Design review of a minibinder against a phage tail protein

The target was a phage tail protein from Betaproteobacteria.

Target sequence: MSEPITLEKPIARGEQTIPAITLRKPDAGALRGIVLSDLLRMEAGAVADLLPRITEPPLLPHEVARMDAADLMACAVEISNFLLPRSLKPAG

Starting binder sequence: SRWGLSPEELLEVFRRIFLKLYNKYFGSDDDEEAEEFFKALLEAFEQGLSEEDAREKVLETFGGDPSATRNLVEIFYNFIDNNFQ

All structures and binding effects here were computed, and only experiments could confirm them.

The first candidate carried Leu21Gln/Gly27Lys. Binder Leu21, in helix 1, had only brushed target Val77 and Asn81, and loop residue Gly27 had grazed target Ala91. The predicted effect was positive, and both edits were kept. Gln21 rested against target Val77 and hydrogen-bonded to Glu78 and Asn81, while Lys27 found no lasting partner. An amide probably suited this partly polar patch, although the edits were not separated.

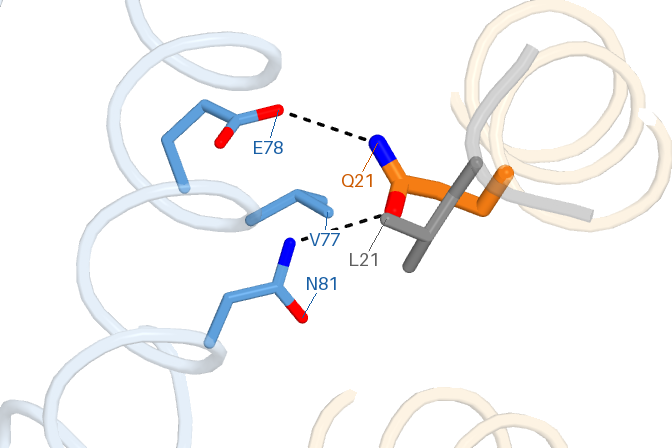
Leu21Gln beside target Val77, Glu78 and Asn81, with the old side chain gray, the new one orange and target residues blue. Dashes in these pictures mark polar contacts in a single prediction; some don't hold up in repeat predictions, and the text doesn't count them.

Ile17Ala/Tyr25Glu changed two helix 1 residues: Ile17 had packed against target Met73, Ala74 and Val77, and Tyr25 had hydrogen-bonded to target Asn81. This candidate was superior by the score and became the best design so far. Ala17 still reached target Met73 and Val77, while Glu25 kept the hydrogen bond and added a salt bridge to target Arg86. The charge pair, the reduced bulk or both may have helped.

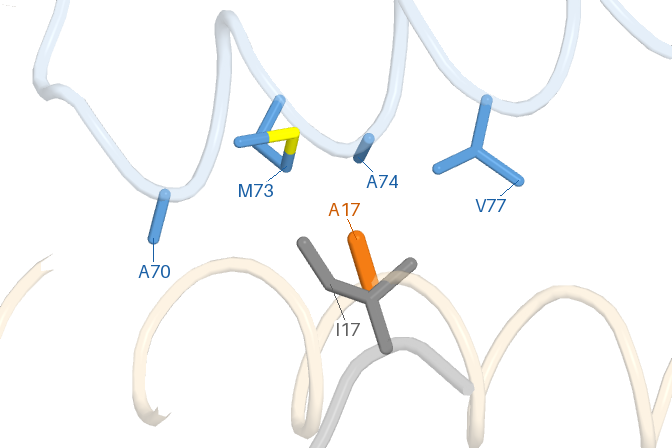
Ile17Ala with target Ala70, Met73, Ala74 and Val77.

Arg2Tyr/Trp3Ile altered the binder's opening loop. Arg2 had skimmed target Glu43 and Ala44, whereas Trp3 had hydrogen-bonded to the target Met42 backbone and lain against Ala44, Leu72, Met73 and Ala76. The predicted effect was negative, so the pair was dropped. Tyr2 took over much of the tryptophan's role but missed target Ala76, and Ile3 made no stable contact. The larger indole probably filled this site better.

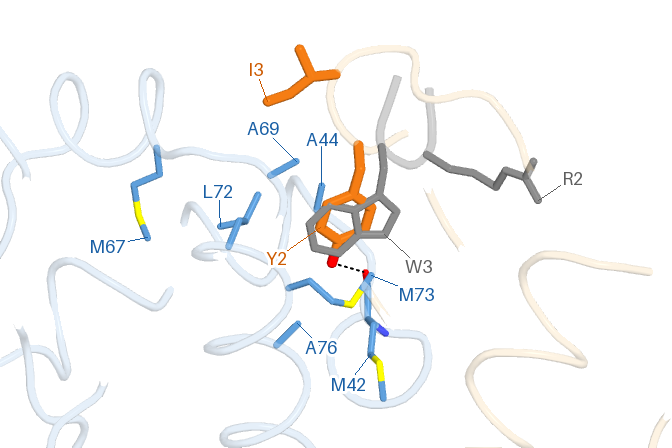
Arg2Tyr/Trp3Ile near target Met42, Ala44, Leu72, Met73 and Ala76, with the old binder laid onto the new pose.

In Leu5Arg/Ala17Gly, the edits replaced a loop leucine touching target Ala69 and the alanine facing target Met73 and Val77. By the score, the candidate was far inferior, and it was discarded. Arg5 still met target Ala69, but Gly17 only grazed target Ala74 and Val77. Glycine may have cost both packing and helix stability, though the new charge could also have contributed.

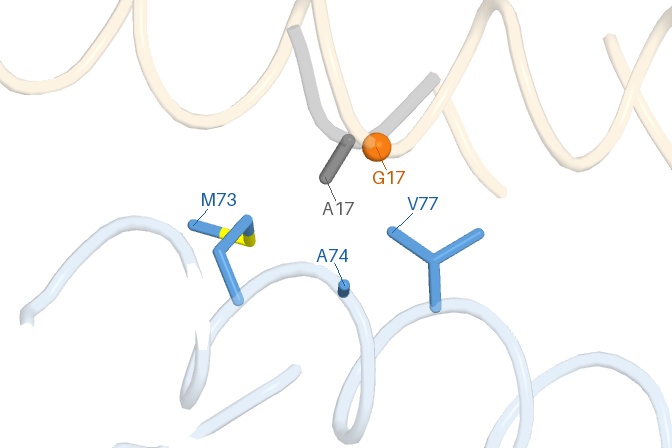
Ala17Gly with target Met73, Ala74 and Val77.

Next came Phe14Thr/Lys24Asp in helix 1. Phe14 had packed against target Met42, Met73 and Val77, and Lys24 had formed a salt bridge with target Glu78. The predicted effect was strongly negative, and neither edit was retained. The binder could not be placed reliably, leaving its new contacts unknown. Removing a ring from a hydrophobic patch and putting an acid opposite a glutamate were both plausible causes.

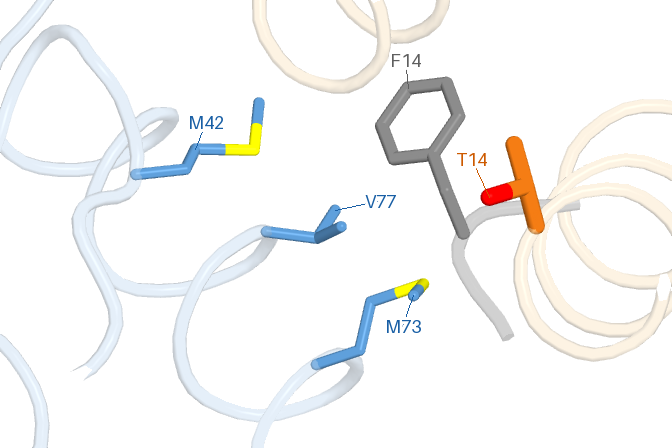
Phe14Thr with target Met42, Met73 and Val77.

Ala17Asp/Lys24Glu replaced the alanine against target Met73 and Val77 and the lysine paired with target Glu78. Far inferior by the score, this candidate was set aside. It too lacked a dependable binding geometry. Burying a carboxylate among nonpolar side chains is costly, and Glu24 may have repelled target Glu78, but their shares could not be told apart.

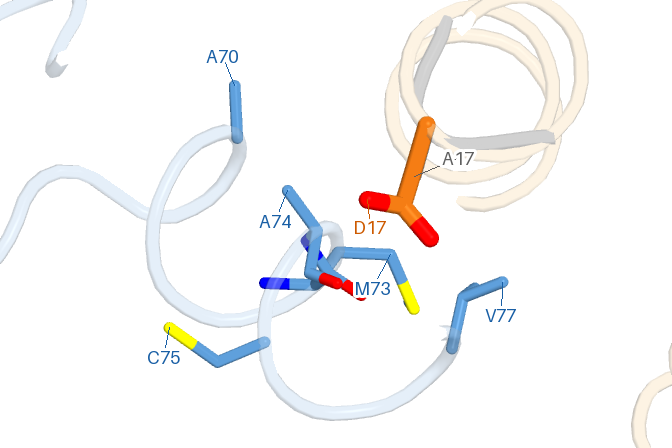
Ala17Asp laid onto the earlier design's pose, near target Ala70, Met73, Ala74 and Val77.

Arg16Phe/Asn82Gln spanned helices 1 and 4. Arg16 had lightly touched target Glu8 and Ala70, while Asn82 had leaned on target Arg41 and hydrogen-bonded to Glu43. The pair had a negative predicted effect and was not kept. Phe16 merely brushed target Glu8, and Gln82 stayed against target Arg41 without the hydrogen bond. The longer amide may have fitted poorly, and a phenyl ring offered little to an acidic neighbor.

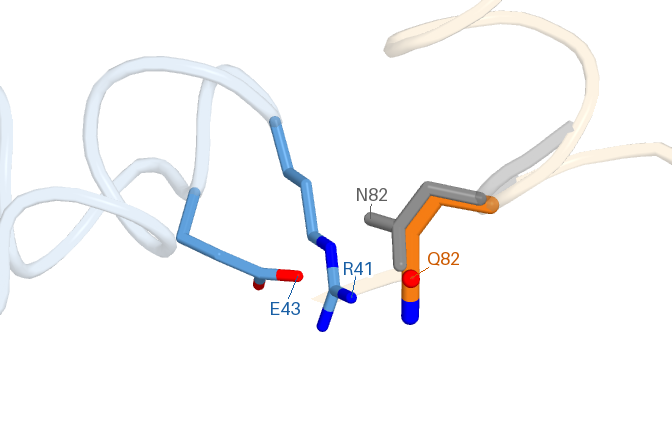
Asn82Gln with target Arg41 and Glu43.

Glu74Ala/Phe79Leu shrank two helix 4 side chains, the first resting on target Leu84 and the second on target Met42 and Met73. The result was far inferior by the score and went no further. No trustworthy arrangement of the complex emerged. Either edit could have removed packing that supported helix 4 against the target.

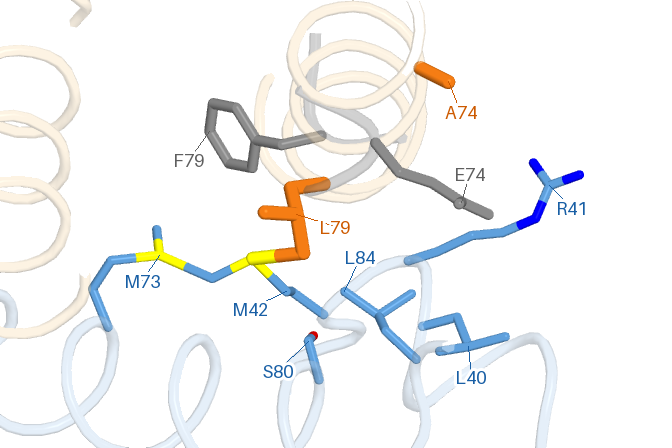
Glu74Ala/Phe79Leu with target residues including Met42, Met73 and Leu84.

Asn71Arg was a single edit in helix 4, where the asparagine had touched target Leu84. Its predicted effect was strongly positive, and it was carried forward. Arg71 hydrogen-bonded to target Asn81 and lay along Leu84 and Arg86, despite the nearby like charge. Elsewhere, binder Gln21, Pro66 and Ile75 gained contacts with target Glu78, Leu88 and Ser80, respectively. Arginine's reach probably let it combine packing on the target loop with a hydrogen bond to the adjoining helix.

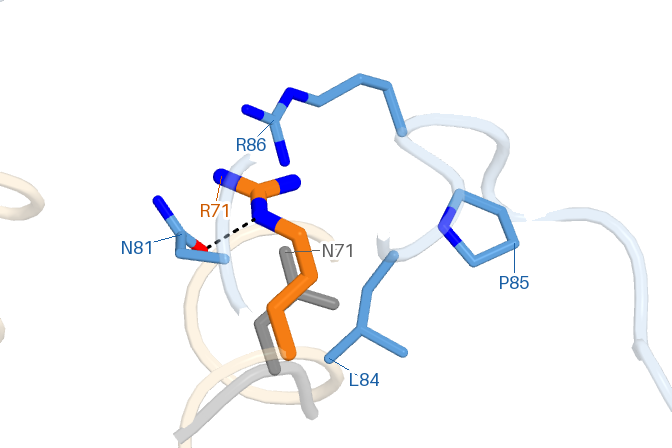
Asn71Arg with target Asn81, Leu84, Pro85 and Arg86.

Arg2Ser/Asn78Ile changed loop residue Arg2, loosely touching target Glu43 and Ala44, and helix 4 residue Asn78, loosely touching target Leu40 and Met42. The candidate proved superior by the score and became the best design so far. Ser2 hydrogen-bonded to target Glu43 and the Ala44 backbone, and Ile78 packed against target Arg41 and Met42. Binder Arg70 also gained hydrogen bonds to the target backbone at Pro85 and Ser87. Both edits firmed up marginal contacts, so either may have helped.

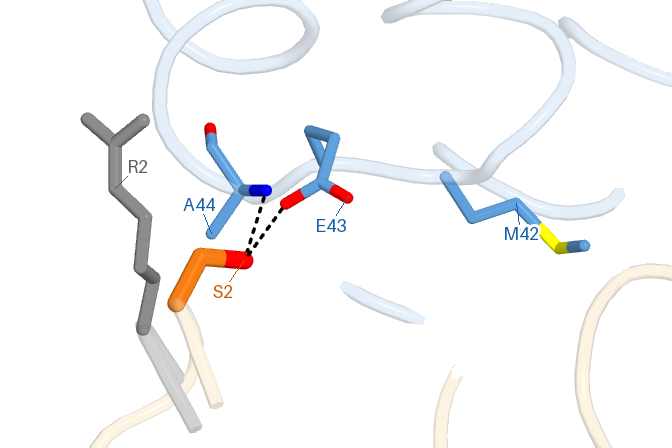
Arg2Ser with target Met42, Glu43 and Ala44.

Lys24Arg/Ile75Met followed. Lys24 had paired with target Glu78 and met Glu3 through packing and a backbone hydrogen bond. Ile75, in helix 4, had sat among target Met42, Val77, Ser80, Asn81 and Leu84. A strongly negative predicted effect ruled the pair out. Arg24 kept only the salt bridge, and Met75 reached only target Met42 and Val77. Binder Ala17 also lost packing, suggesting that the disturbance spread across the interface.

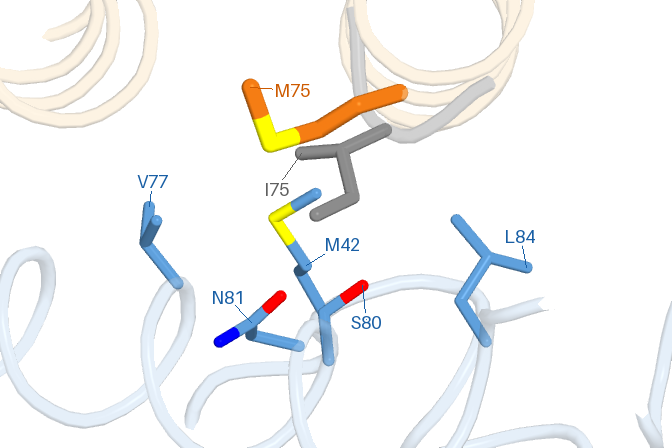
Ile75Met with target Met42, Val77, Ser80, Asn81 and Leu84.

Val73Ala/Ile75Met combined the same isoleucine replacement with an edit at binder Val73, a helix 4 residue without a consistent target partner. This candidate was far inferior by the score and was rejected. Ala73 stayed off the target, and Met75 again lost target Ser80, Asn81 and Leu84. The shared methionine was the likelier cause, although this pair did not isolate it.

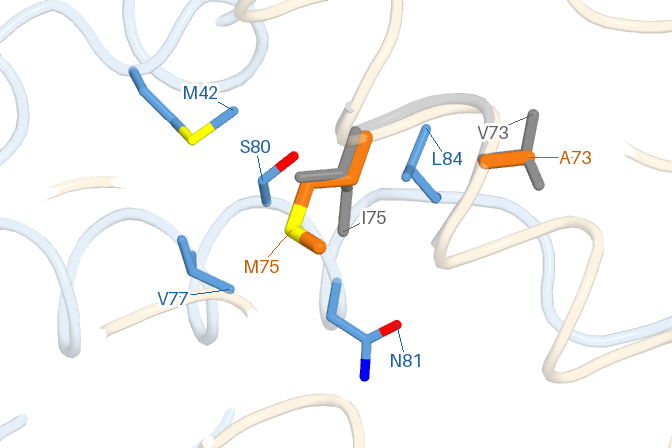
Val73Ala/Ile75Met with target Met42, Val77, Ser80, Asn81 and Leu84.

Glu25Asp/Phe79Tyr shortened the acid that had hydrogen-bonded to target Asn81 and added a hydroxyl to a ring that by then only skimmed target Met42 and Met73. The predicted effect was negative, leaving the best design so far unchanged. Asp25 held the hydrogen bond and Tyr79 still grazed target Met42, so the contacts did not clearly explain the decline.

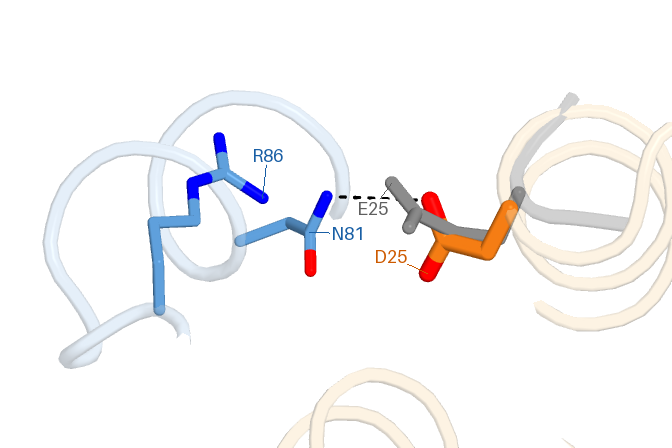
Glu25Asp with target Asn81 and Arg86.

Arg16Ile/Glu25Asn removed two charges from helix 1, where Arg16 had formed a salt bridge with target Glu8 and Glu25 had hydrogen-bonded to target Asn81. The candidate was inferior by the score and was dropped. Asn25 preserved the hydrogen bond, but Ile16 had no lasting contact, and binder Arg70 lost its bond to the target Ser87 backbone. Poorer charge complementarity was a plausible reason.

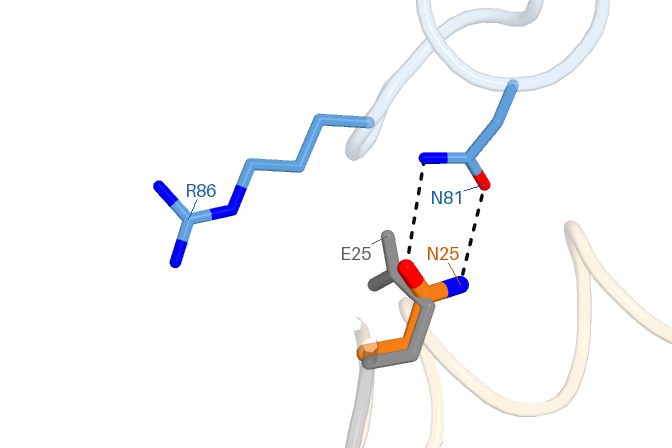
Glu25Asn with target Asn81 and Arg86.

Val58Ala trimmed a helix 3 residue that had made no regular contact with the target. The predicted effect was essentially neutral, and the valine stayed. Ala58 was likewise away from the interface, which probably explained the tolerance, although binder Arg70 lost its packing against target Leu88.

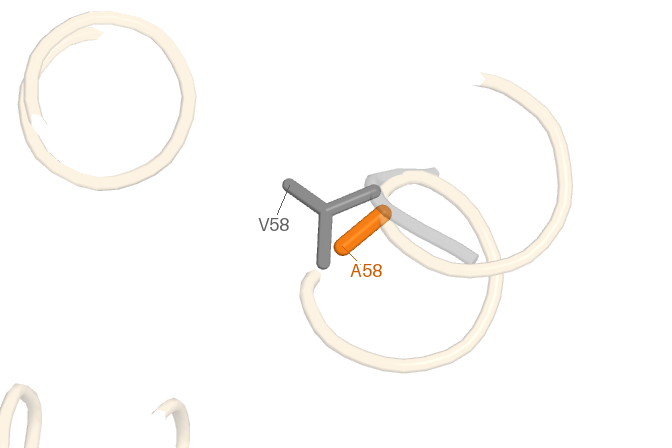
Val58Ala, with no target residue close enough to be drawn.

Leu72Tyr/Asn82Thr lay in helix 4. Binder Leu72 had lacked a steady target partner, while Asn82 had touched target Arg41 and hydrogen-bonded to Glu43. By the score, this candidate was about level with the best design so far, and it was not adopted. Tyr72 reached target Val77 and Asn81, while Thr82 kept the packing but lost the hydrogen bond. Binder Phe14 and Ala17 slipped off target Val77, and Arg16 lost its salt bridge, so gains and losses may have cancelled.

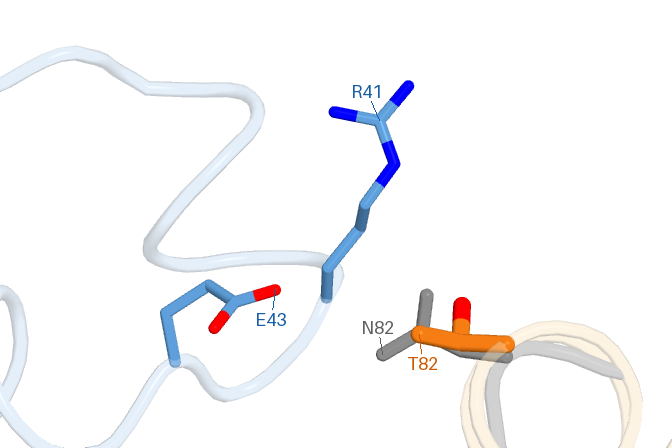
Asn82Thr with target Arg41 and Glu43.

Ser2Asp/Arg70Tyr replaced the serine hydrogen-bonded to target Glu43 and Ala44, and the helix 4 arginine that had bonded to the target backbone at Pro85 and Ser87 and rested on Leu88. The predicted effect was negative, and both edits were discarded. Asp2 bonded to the target backbone at Ala44 and Gly45 but sat near the like charge of Glu43, while Tyr70 only brushed target Leu88. Repulsion, the lost arginine bonds or both could have been responsible.

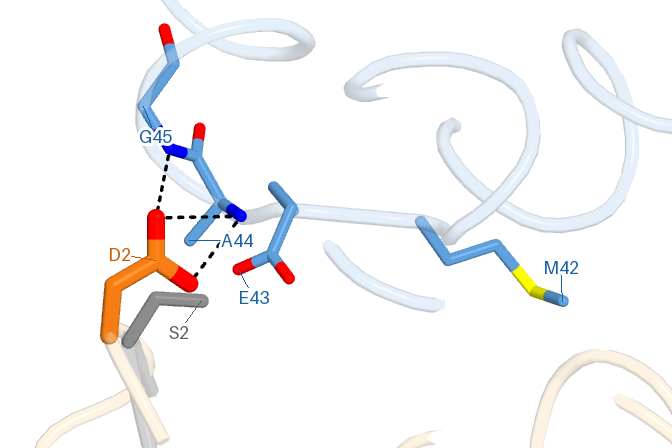
Ser2Asp with target Met42, Glu43, Ala44 and Gly45.

Ile75Met was then tried alone, at the position surrounded by target Met42, Val77, Ser80, Asn81 and Leu84. It was far inferior by the score and was not kept. Met75 retained only target Val77, which binder Phe14 and Ala17 no longer touched. This edit was thus enough for a large predicted loss, probably because flexible, unbranched methionine could not reproduce isoleucine's compact fit.

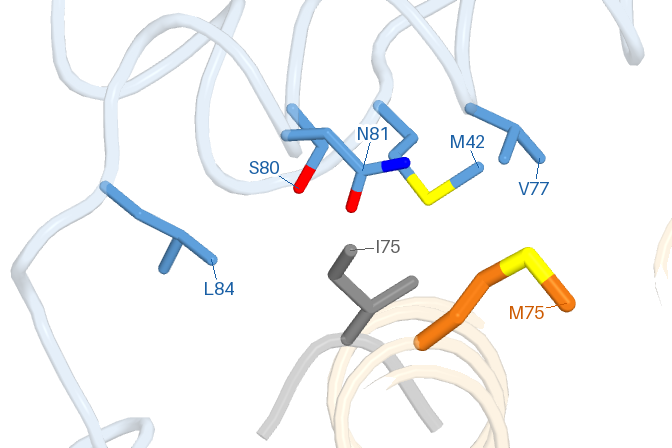
Ile75Met among target Met42, Val77, Ser80, Asn81 and Leu84.

The best design overall carried Arg2Ser/Ile17Ala/Leu21Gln/Tyr25Glu/Gly27Lys/Asn71Arg/Asn78Ile. It was far superior to the starting design by the score, and its interface was predicted with confidence.

Final binder sequence: SSWGLSPEELLEVFRRAFLKQYNKEFKSDDDEEAEEFFKALLEAFEQGLSEEDAREKVLETFGGDPSATRRLVEIFYIFIDNNFQ

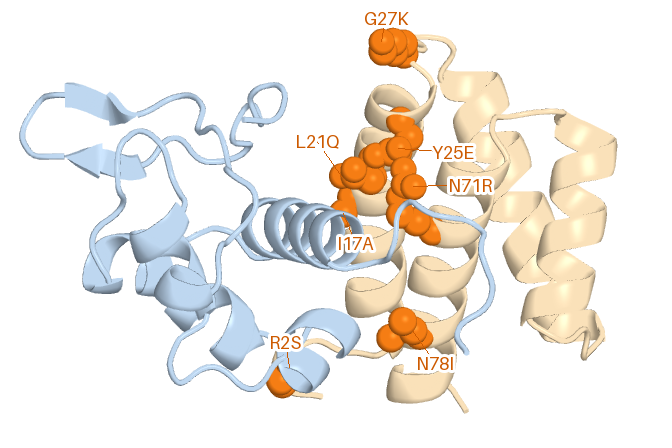
The final complex, with the target pale blue, the binder pale orange and side chains that differ from the start as orange spheres.

The predictions favored a hydrophobic center fitted to target Met42, Met73, Val77 and Leu84. On the binder, that meant branched Ile75, aromatic Trp3 and Phe14, small nonpolar Ala17 and, alongside them, Ile78. Around this center they favored long basic side chains at binder positions 70 and 71 for the target loop from Leu84 to Leu88, Lys24 and Arg16 opposite target Glu78 and Glu8, polar Gln21 and Glu25 near target Asn81, and short, neutral hydrogen-bonding residues at positions 2 and 82 beside target Glu43.

At the interface, only Arg71 and Ile75 were backed by single edits, and the other preferences were inferred from pairs. Within that limit, the predictions favored avoiding methionine at binder position 75, glycine or aspartate at 17, acids at 2 and 24, and smaller side chains at 3, 14, 74 and 79.